Student: The target is a Bacillales protein annotated as a predicted transcriptional regulator of pyridoxine metabolism, possibly just one domain of it: MEIIPKLDDRLNEPLYLQLYAYFKREIELAGLPEQTRLPSIRYLADQLALSKTTVQMAYQQLLAEGYLESRPRSGYFVAKWITRS

The starting design is this 94-residue minibinder: MDLEAAAERFRALVARALSSERLSLEALREILEALKGFRGDEELARRLIRELRRGMVRHFYERRRRRGRMSAEEEEEILRHFAVAEEFSDEFFQ

The predicted pose of the binder on its target:
Amino acid sequence: MEIIPKLDDRLNEPLYLQLYAYFKREIELAGLPEQTRLPSIRYLADQLALSKTTVQMAYQQLLAEGYLESRPRSGYFVAKWITRS
Amino acid sequence: MDLEAAAERFRALVARALSSERLSLEALREILEALKGFRGDEELARRLIRELRRGMVRHFYERRRRRGRMSAEEEEEILRHFAVAEEFSDEFFQ
Repeated sequence: MEIIPKLDDRLNEPLYLQLYAYFKREIELAGLPEQTRLPSIRYLADQLALSKTTVQMAYQQLLAEGYLESRPRSGYFVAKWITRS
Repeated sequence: MDLEAAAERFRALVARALSSERLSLEALREILEALKGFRGDEELARRLIRELRRGMVRHFYERRRRRGRMSAEEEEEILRHFAVAEEFSDEFFQ
């Protein structure tokens, strides 16, 4: 899985919302199929040169909207299509 | 039981906690304890925790923005708050 969002900190939209929008789009377009495991917060933050809190806030927004599921000690997974709202 | 009225009281509890400049872990655990009162309506409980997550994201984003700088300790504090809420949710909905 290759994660290459185009983030621009010059925009009025916060970076965490831009990252959230990237993942939402990839999930909706099936670039990230259901049950796909997303990278850990630390790994993705390092890869994208973002703070961990930026990545976490994006993941939390995705969780809140039903795009992700959290599995204890296993990480974050793309939710099954039936649970997306 | 009138779960709609209970939900409005829960939302008021969350709003008060998040209006403070600092959300303590104690306050967060109190909010999560209150969610247990909604075990009889899983769909409502899921909506309320989604609302809590959004509120927490906004709260910590606005706090970080106002301060302009964040120490490693502050970052770990924020990460711990979200971890506590995730652990609760995972156990609650098993």

Where do they meet?

Tutor: Binder helices 3 and 4 lie against a mostly helical target surface running from Lys52 to Glu65. Target Pro14 and Tyr16 border helix 3, while target Ser70, Arg71, Pro72 and Tyr76 lie near helix 4. All structures and binding outcomes here are computed predictions, not measurements. Each step changes the binder's baseline, the best design so far.

Student: In which direction does asparagine in place of Leu79 push predicted binding?

Tutor: Nowhere much, so the baseline stays. Leucine, on helix 4, rests against target Lys52, Thr53 and Gln56, which the polar asparagine only grazes. Binder Arg64 and Glu75 also lose some contacts. Close packing at 79 seems dispensable.

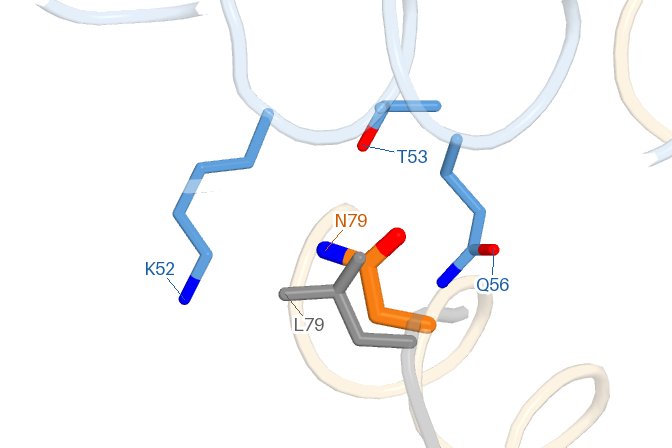
Asparagine in place of Leu79 near target Lys52, Thr53 and Gln56, with the old side chain gray, the new one orange and target residues blue. The close-ups each come from a single predicted structure, whose polar contacts are dashed; the description keeps to bonds found in a majority of the models.

Student: With proline in place of Ile78, is the binder predicted to attach better?

Tutor: No, less well, and the change is dropped. Both residues touch target Thr53. New backbone hydrogen bonds appear nearby, but binder Arg64 loses its bond to that threonine and Glu75 loses packing. Proline lacks a backbone NH and may distort helix 4.

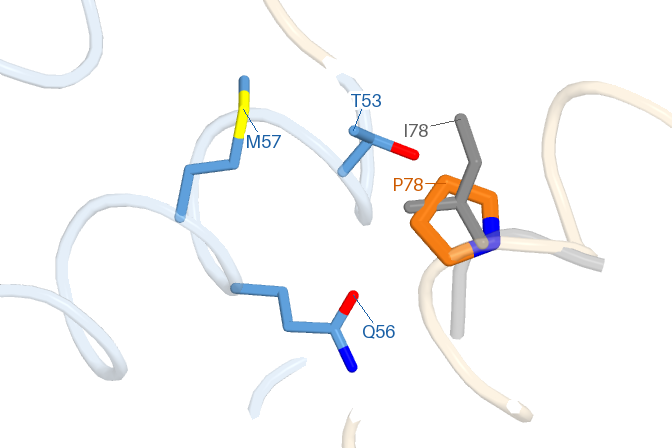
Proline in place of Ile78, with target Thr53, Gln56 and Met57.

Student: Does leucine in place of Tyr61 gain or lose predicted affinity?

Tutor: It loses a great deal, so tyrosine stays. Its ring, on helix 3, lies against target Pro14 and Tyr16; with leucine, the binder cannot be placed reliably. Flat rings pair well with proline and aromatic neighbors, which a branched side chain may fail to imitate.

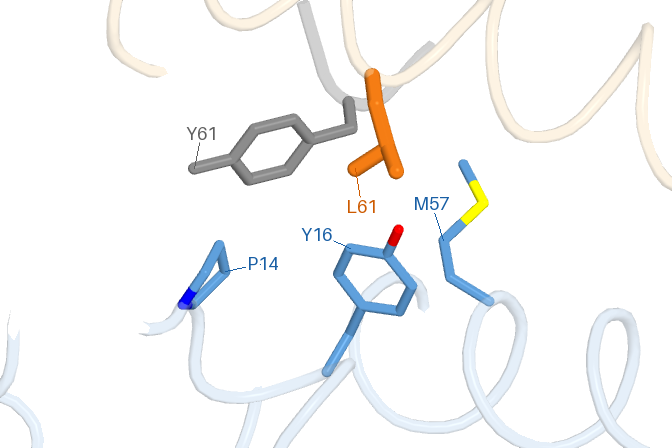
Leucine in place of Tyr61, with target Pro14, Tyr16 and Met57.

Student: Which way does asparagine in place of Ala83 move modelled binding?

Tutor: It stays put, as does the baseline. This helix 4 alanine makes no consistent contact with the target, and asparagine merely brushes target Gln56, apparently too lightly to matter.

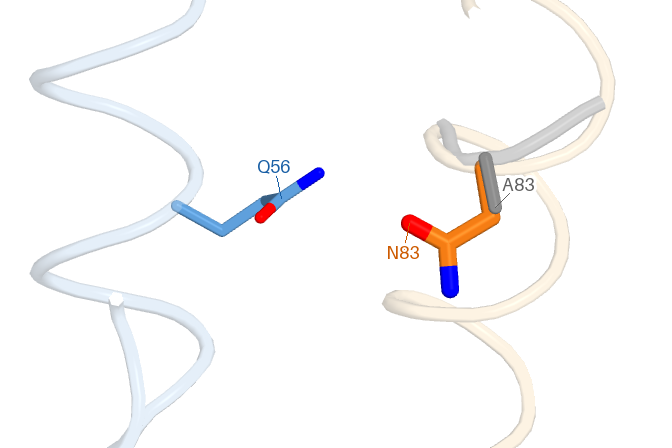
Asparagine in place of Ala83, with target Gln56.

Student: Should we expect better attachment with asparagine in place of Glu75?

Tutor: No, weaker attachment is predicted, so we keep glutamate. From helix 4, it hydrogen-bonds to the backbone of target Lys52 and nestles against that lysine and Thr53. The shorter, neutral asparagine keeps only the Thr53 contact, suggesting that reach, negative charge or both matter.

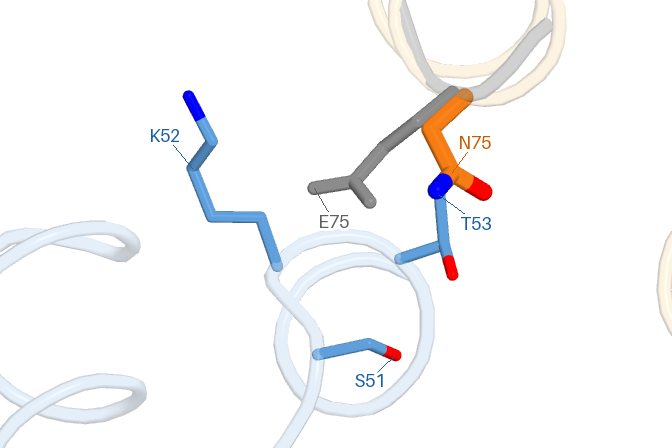
Asparagine in place of Glu75, with target Ser51, Lys52 and Thr53.

Student: Is affinity predicted to rise or fall with arginine in place of Glu86?

Tutor: Neither, and the baseline stands. Glutamate, farther along helix 4, hydrogen-bonds to target Gln60 and Tyr76. Arginine still touches Tyr76 but bonds instead to target Ser70 and the Arg71 backbone, while binder Asp90 gains a bond to Ser70. The new partners may compensate for the old.

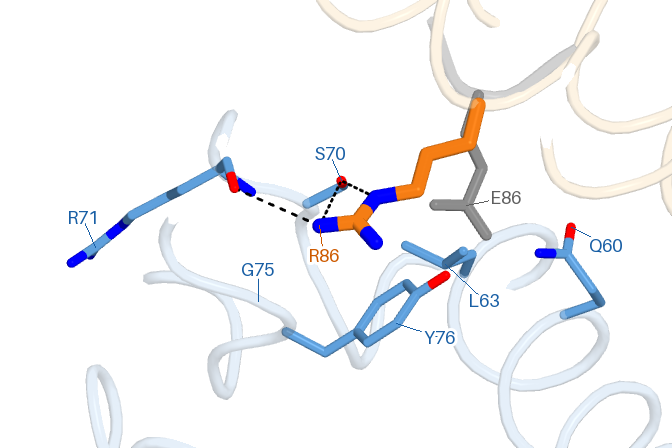
Arginine in place of Glu86, with target Gln60, Leu63, Ser70, Arg71, Gly75 and Tyr76.

Student: Where does aspartate in place of Glu76 send computed binding?

Tutor: Nowhere in particular, so it is not adopted. The helix 4 glutamate forms a salt bridge with target Lys52, while the shorter aspartate holds no lasting contact. Salt bridges exposed to water often contribute little, as may be the case here.

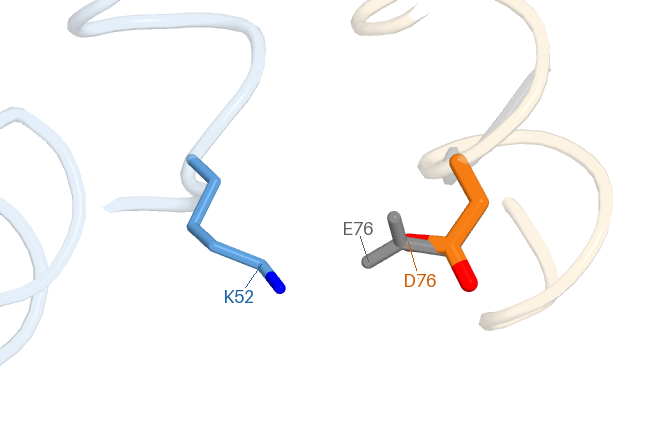
Aspartate in place of Glu76, with target Lys52.

Student: Does lysine in place of Glu75 make the modelled binder attach better?

Tutor: No, far less well, and we discard it. No dependable bound arrangement emerges. Lysine cannot accept a backbone hydrogen bond as glutamate does, and it brings positive charge toward target Lys52. Together with the milder loss for asparagine, this points to a preference for an acid.

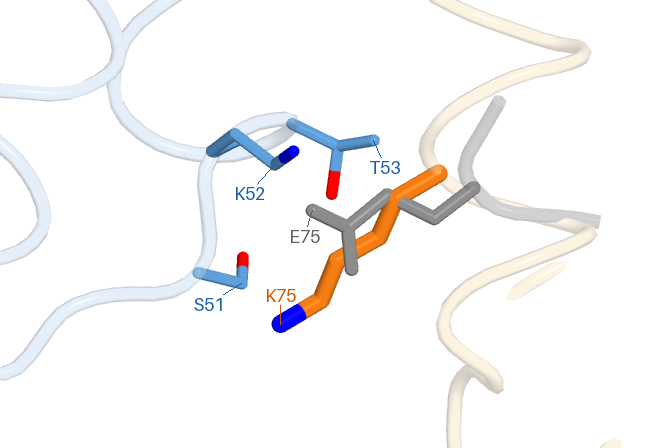
Lysine in place of Glu75, laid onto the earlier design's pose, with target Ser51, Lys52 and Thr53.

Student: Does glycine in place of Arg50 gain or lose computed affinity?

Tutor: It gains, and becomes the baseline. Arginine, on helix 3, leans on target Ala64, which glycine hardly reaches, and binder Arg54 loses that contact too. Meanwhile, binder Glu86 and Asp90 pick up contacts with target Ser70. Removing bulk may let the binder settle differently, though the local contacts don't explain the gain.

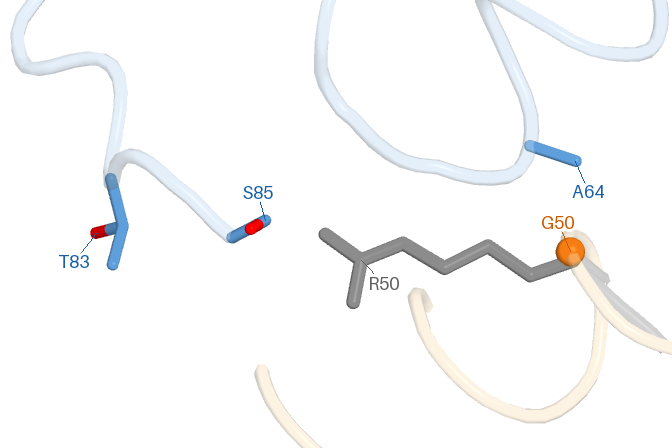
Glycine in place of Arg50, with target Ala64, Thr83 and Ser85.

Student: In which direction does leucine in place of Phe82 push predicted binding?

Tutor: Downward, so phenylalanine remains. Both side chains lie against target Gln56 and Gln60 from helix 4, but with leucine, binder Arg53 loses touch with target Leu63 and Ala64. The broad ring may cover the glutamines better and help seat the neighboring helix.

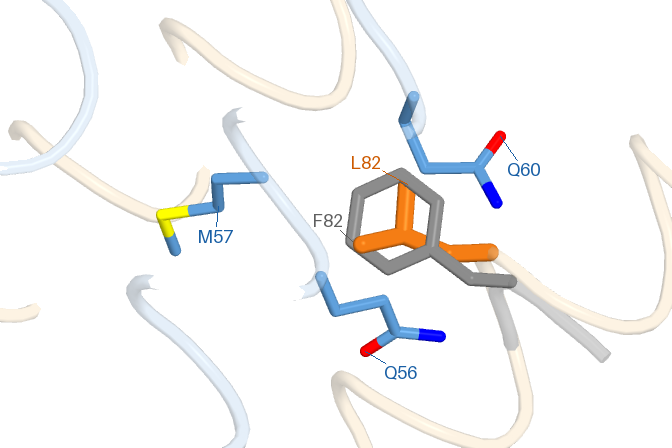
Leucine in place of Phe82, with target Gln56, Met57 and Gln60.

Student: Is attachment predicted to improve with leucine in place of Ile78?

Tutor: No, it weakens, and isoleucine stays. Leucine keeps the contact with target Thr53 and adds Gln56, but binder Arg64 loses its hydrogen bond to target Ser51, and binder Glu75 lets go of target Lys52. Since proline also does worse, isoleucine's particular shape probably helps position its neighbors.

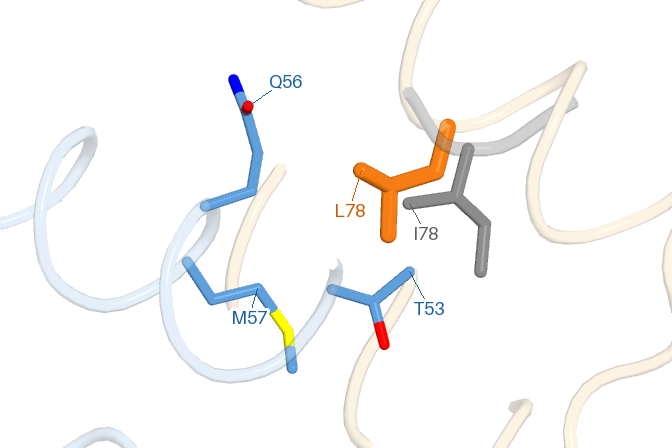
Leucine in place of Ile78, with target Thr53, Gln56 and Met57.

Student: With glutamine in place of Phe82, is affinity expected to be gained or lost?

Tutor: A large loss is predicted, so the baseline holds. Glutamine still meets target Gln56 and Gln60, and the shifts elsewhere are modest, so contacts alone don't account for it. Phenylalanine, then leucine, then glutamine is the order you would expect if this spot favors a large nonpolar surface.

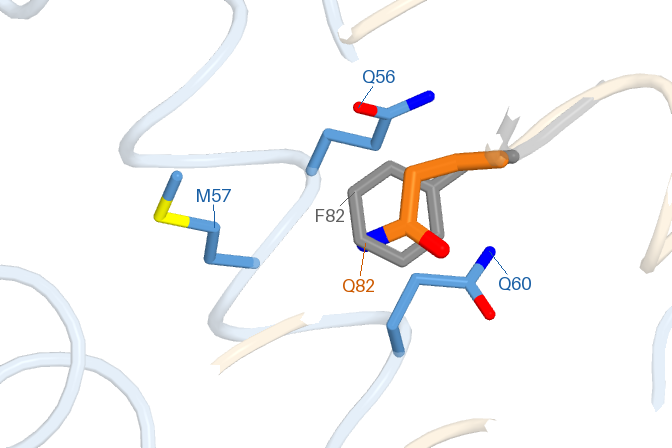
Glutamine in place of Phe82, with target Gln56, Met57 and Gln60.

Student: Which way does aspartate in place of Glu86 shift modelled binding?

Tutor: Upward, and it joins Gly50 in the baseline. In the Gly50 design, glutamate touches target Ser70 and hydrogen-bonds to Tyr76, but no longer to Gln60. Aspartate bonds to both Gln60 and Tyr76. The shorter, less flexible side chain seems to hold its carboxylate where both can use it.

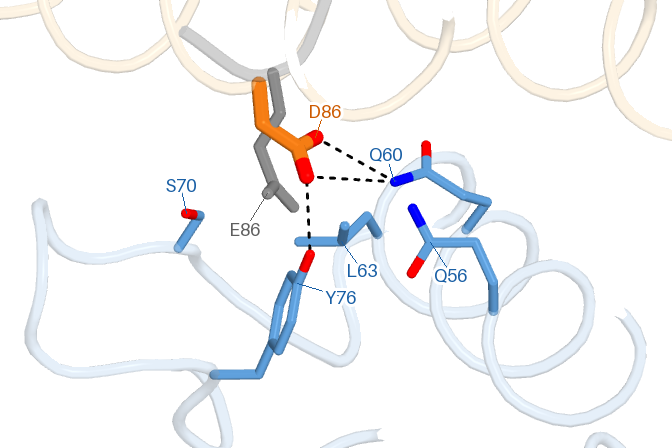
Aspartate in place of Glu86, with target Gln56, Gln60, Leu63, Ser70 and Tyr76.

Student: Does the binder attach better, in the prediction, with histidine in place of Tyr61?

Tutor: No, about as before, so we keep tyrosine. Histidine preserves the contacts with target Pro14 and Tyr16. Set beside leucine's heavy loss, this suggests that a flat aromatic ring matters more than tyrosine's hydroxyl.

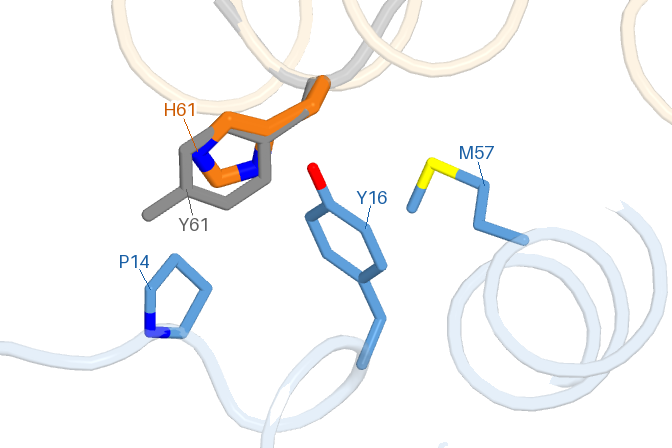
Histidine in place of Tyr61, with target Pro14, Tyr16 and Met57.

Student: Does leucine in place of Arg64 gain or lose predicted affinity?

Tutor: Neither, and the baseline is unchanged. Arginine reaches from helix 3 to hydrogen-bond with target Ser51, Thr53 and Thr54, whereas leucine just skims target Thr53 and Met57. Those bonds look important, but may be worth little more than the bonds to water they replace.

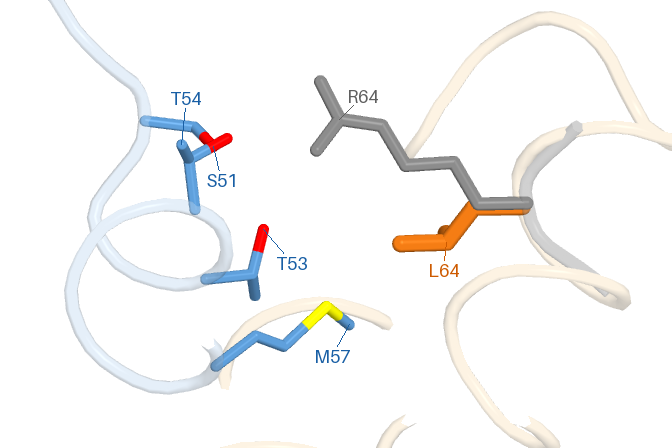
Leucine in place of Arg64, with target Ser51, Thr53, Thr54 and Met57.

Student: In which direction does lysine in place of Glu76 push computed binding?

Tutor: It stays about level, and glutamate remains. The salt bridge to target Lys52 disappears, and the new lysine finds no stable partner. As with aspartate, the bridge seems expendable. Notice that the same charge reversal is very costly next door at 75.

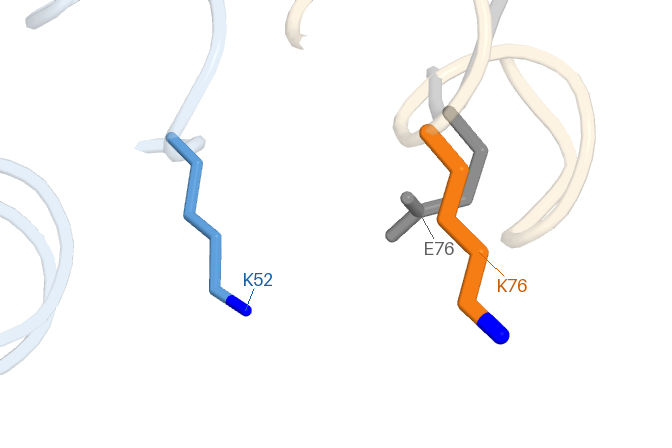
Lysine in place of Glu76, with target Lys52.

Student: Is better attachment predicted with lysine in place of Arg64?

Tutor: No, much the same, so arginine stays. Lysine keeps a hydrogen bond to target Thr53 but not those to Ser51 and Thr54. That agrees with the leucine result: little seems to depend on this network.

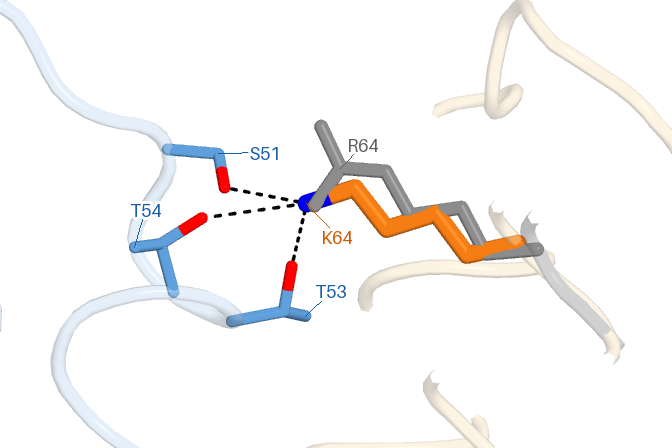
Lysine in place of Arg64, with target Ser51, Thr53 and Thr54.

Student: Does serine in place of Asp86 gain or lose modelled affinity?

Tutor: It loses, so aspartate is retained. Serine makes only glancing contact with target Gln60 and Tyr76, giving up aspartate's hydrogen bonds. It is probably too short to reach them well and, unlike arginine earlier, finds no substitutes.

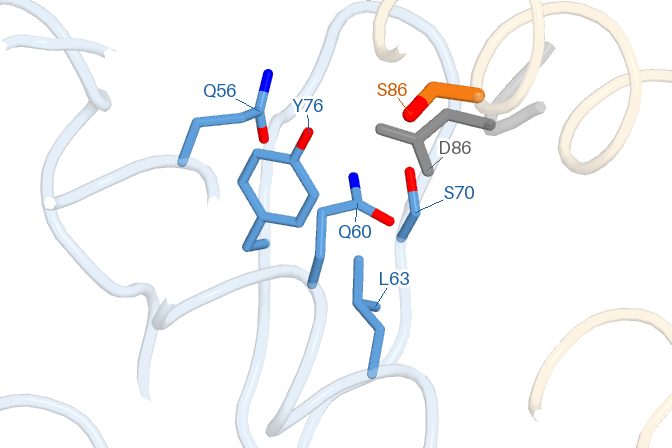
Serine in place of Asp86, with target Gln56, Gln60, Leu63, Ser70 and Tyr76.

Student: Where does tyrosine in place of Asp90 take predicted binding?

Tutor: Upward, and we carry it forward. Aspartate, near the end of helix 4, hydrogen-bonds to target Ser70 and touches Pro72. Tyrosine gives up that bond and lies against target Arg71 and Pro72. Binder Asp86 also gains contact with Ser70, and binder Glu87 with Pro72. The ring's broad face plausibly suits the proline and arginine better than a small acid does.

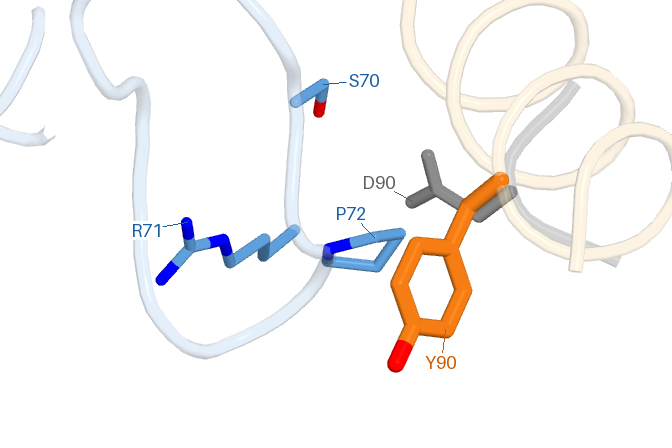
Tyrosine in place of Asp90, with target Ser70, Arg71 and Pro72.

Student: Which design is best overall?

Tutor: The one combining Gly50, Asp86 and Tyr90. It is predicted to bind far better than the starting design, with a confidently modelled interface: MDLEAAAERFRALVARALSSERLSLEALREILEALKGFRGDEELARRLIGELRRGMVRHFYERRRRRGRMSAEEEEEILRHFAVADEFSYEFFQ

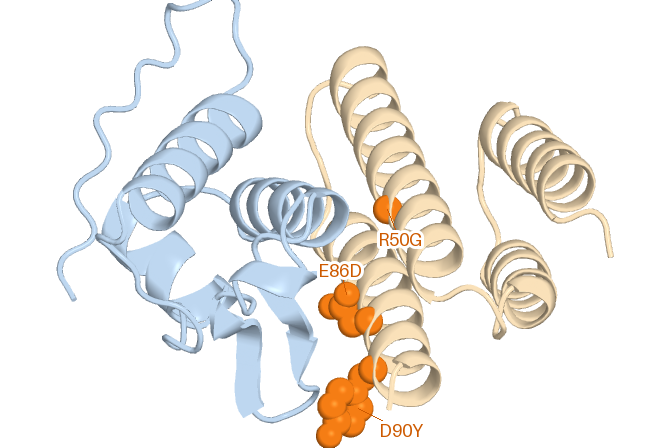
The whole final complex, with the target pale blue, the binder pale orange and side chains that differ from the start as orange spheres.

Student: So what does this target want from a binder?

Tutor: The predictions favor rings at three binder positions: tyrosine or histidine at 61 against target Pro14 and Tyr16, phenylalanine at 82 across target Gln56 and Gln60, and tyrosine at 90 against target Arg71 and Pro72. They also favor glutamate at 75 for the target's Lys52 backbone, isoleucine at 78 beside target Thr53, and aspartate at 86 linking target Gln60 and Tyr76. Glycine does better than arginine at 50.

Binder positions 64, 76, 79 and 83 tolerate the changes tried, even where hydrogen bonds or a salt bridge vanish. Binder Arg53 and Val57 also sit in the interface, but their importance is untested. The predictions argue most strongly against leucine at 61, lysine at 75 and glutamine at 82. They also discourage asparagine at 75, proline or leucine at 78, leucine at 82 and serine at 86.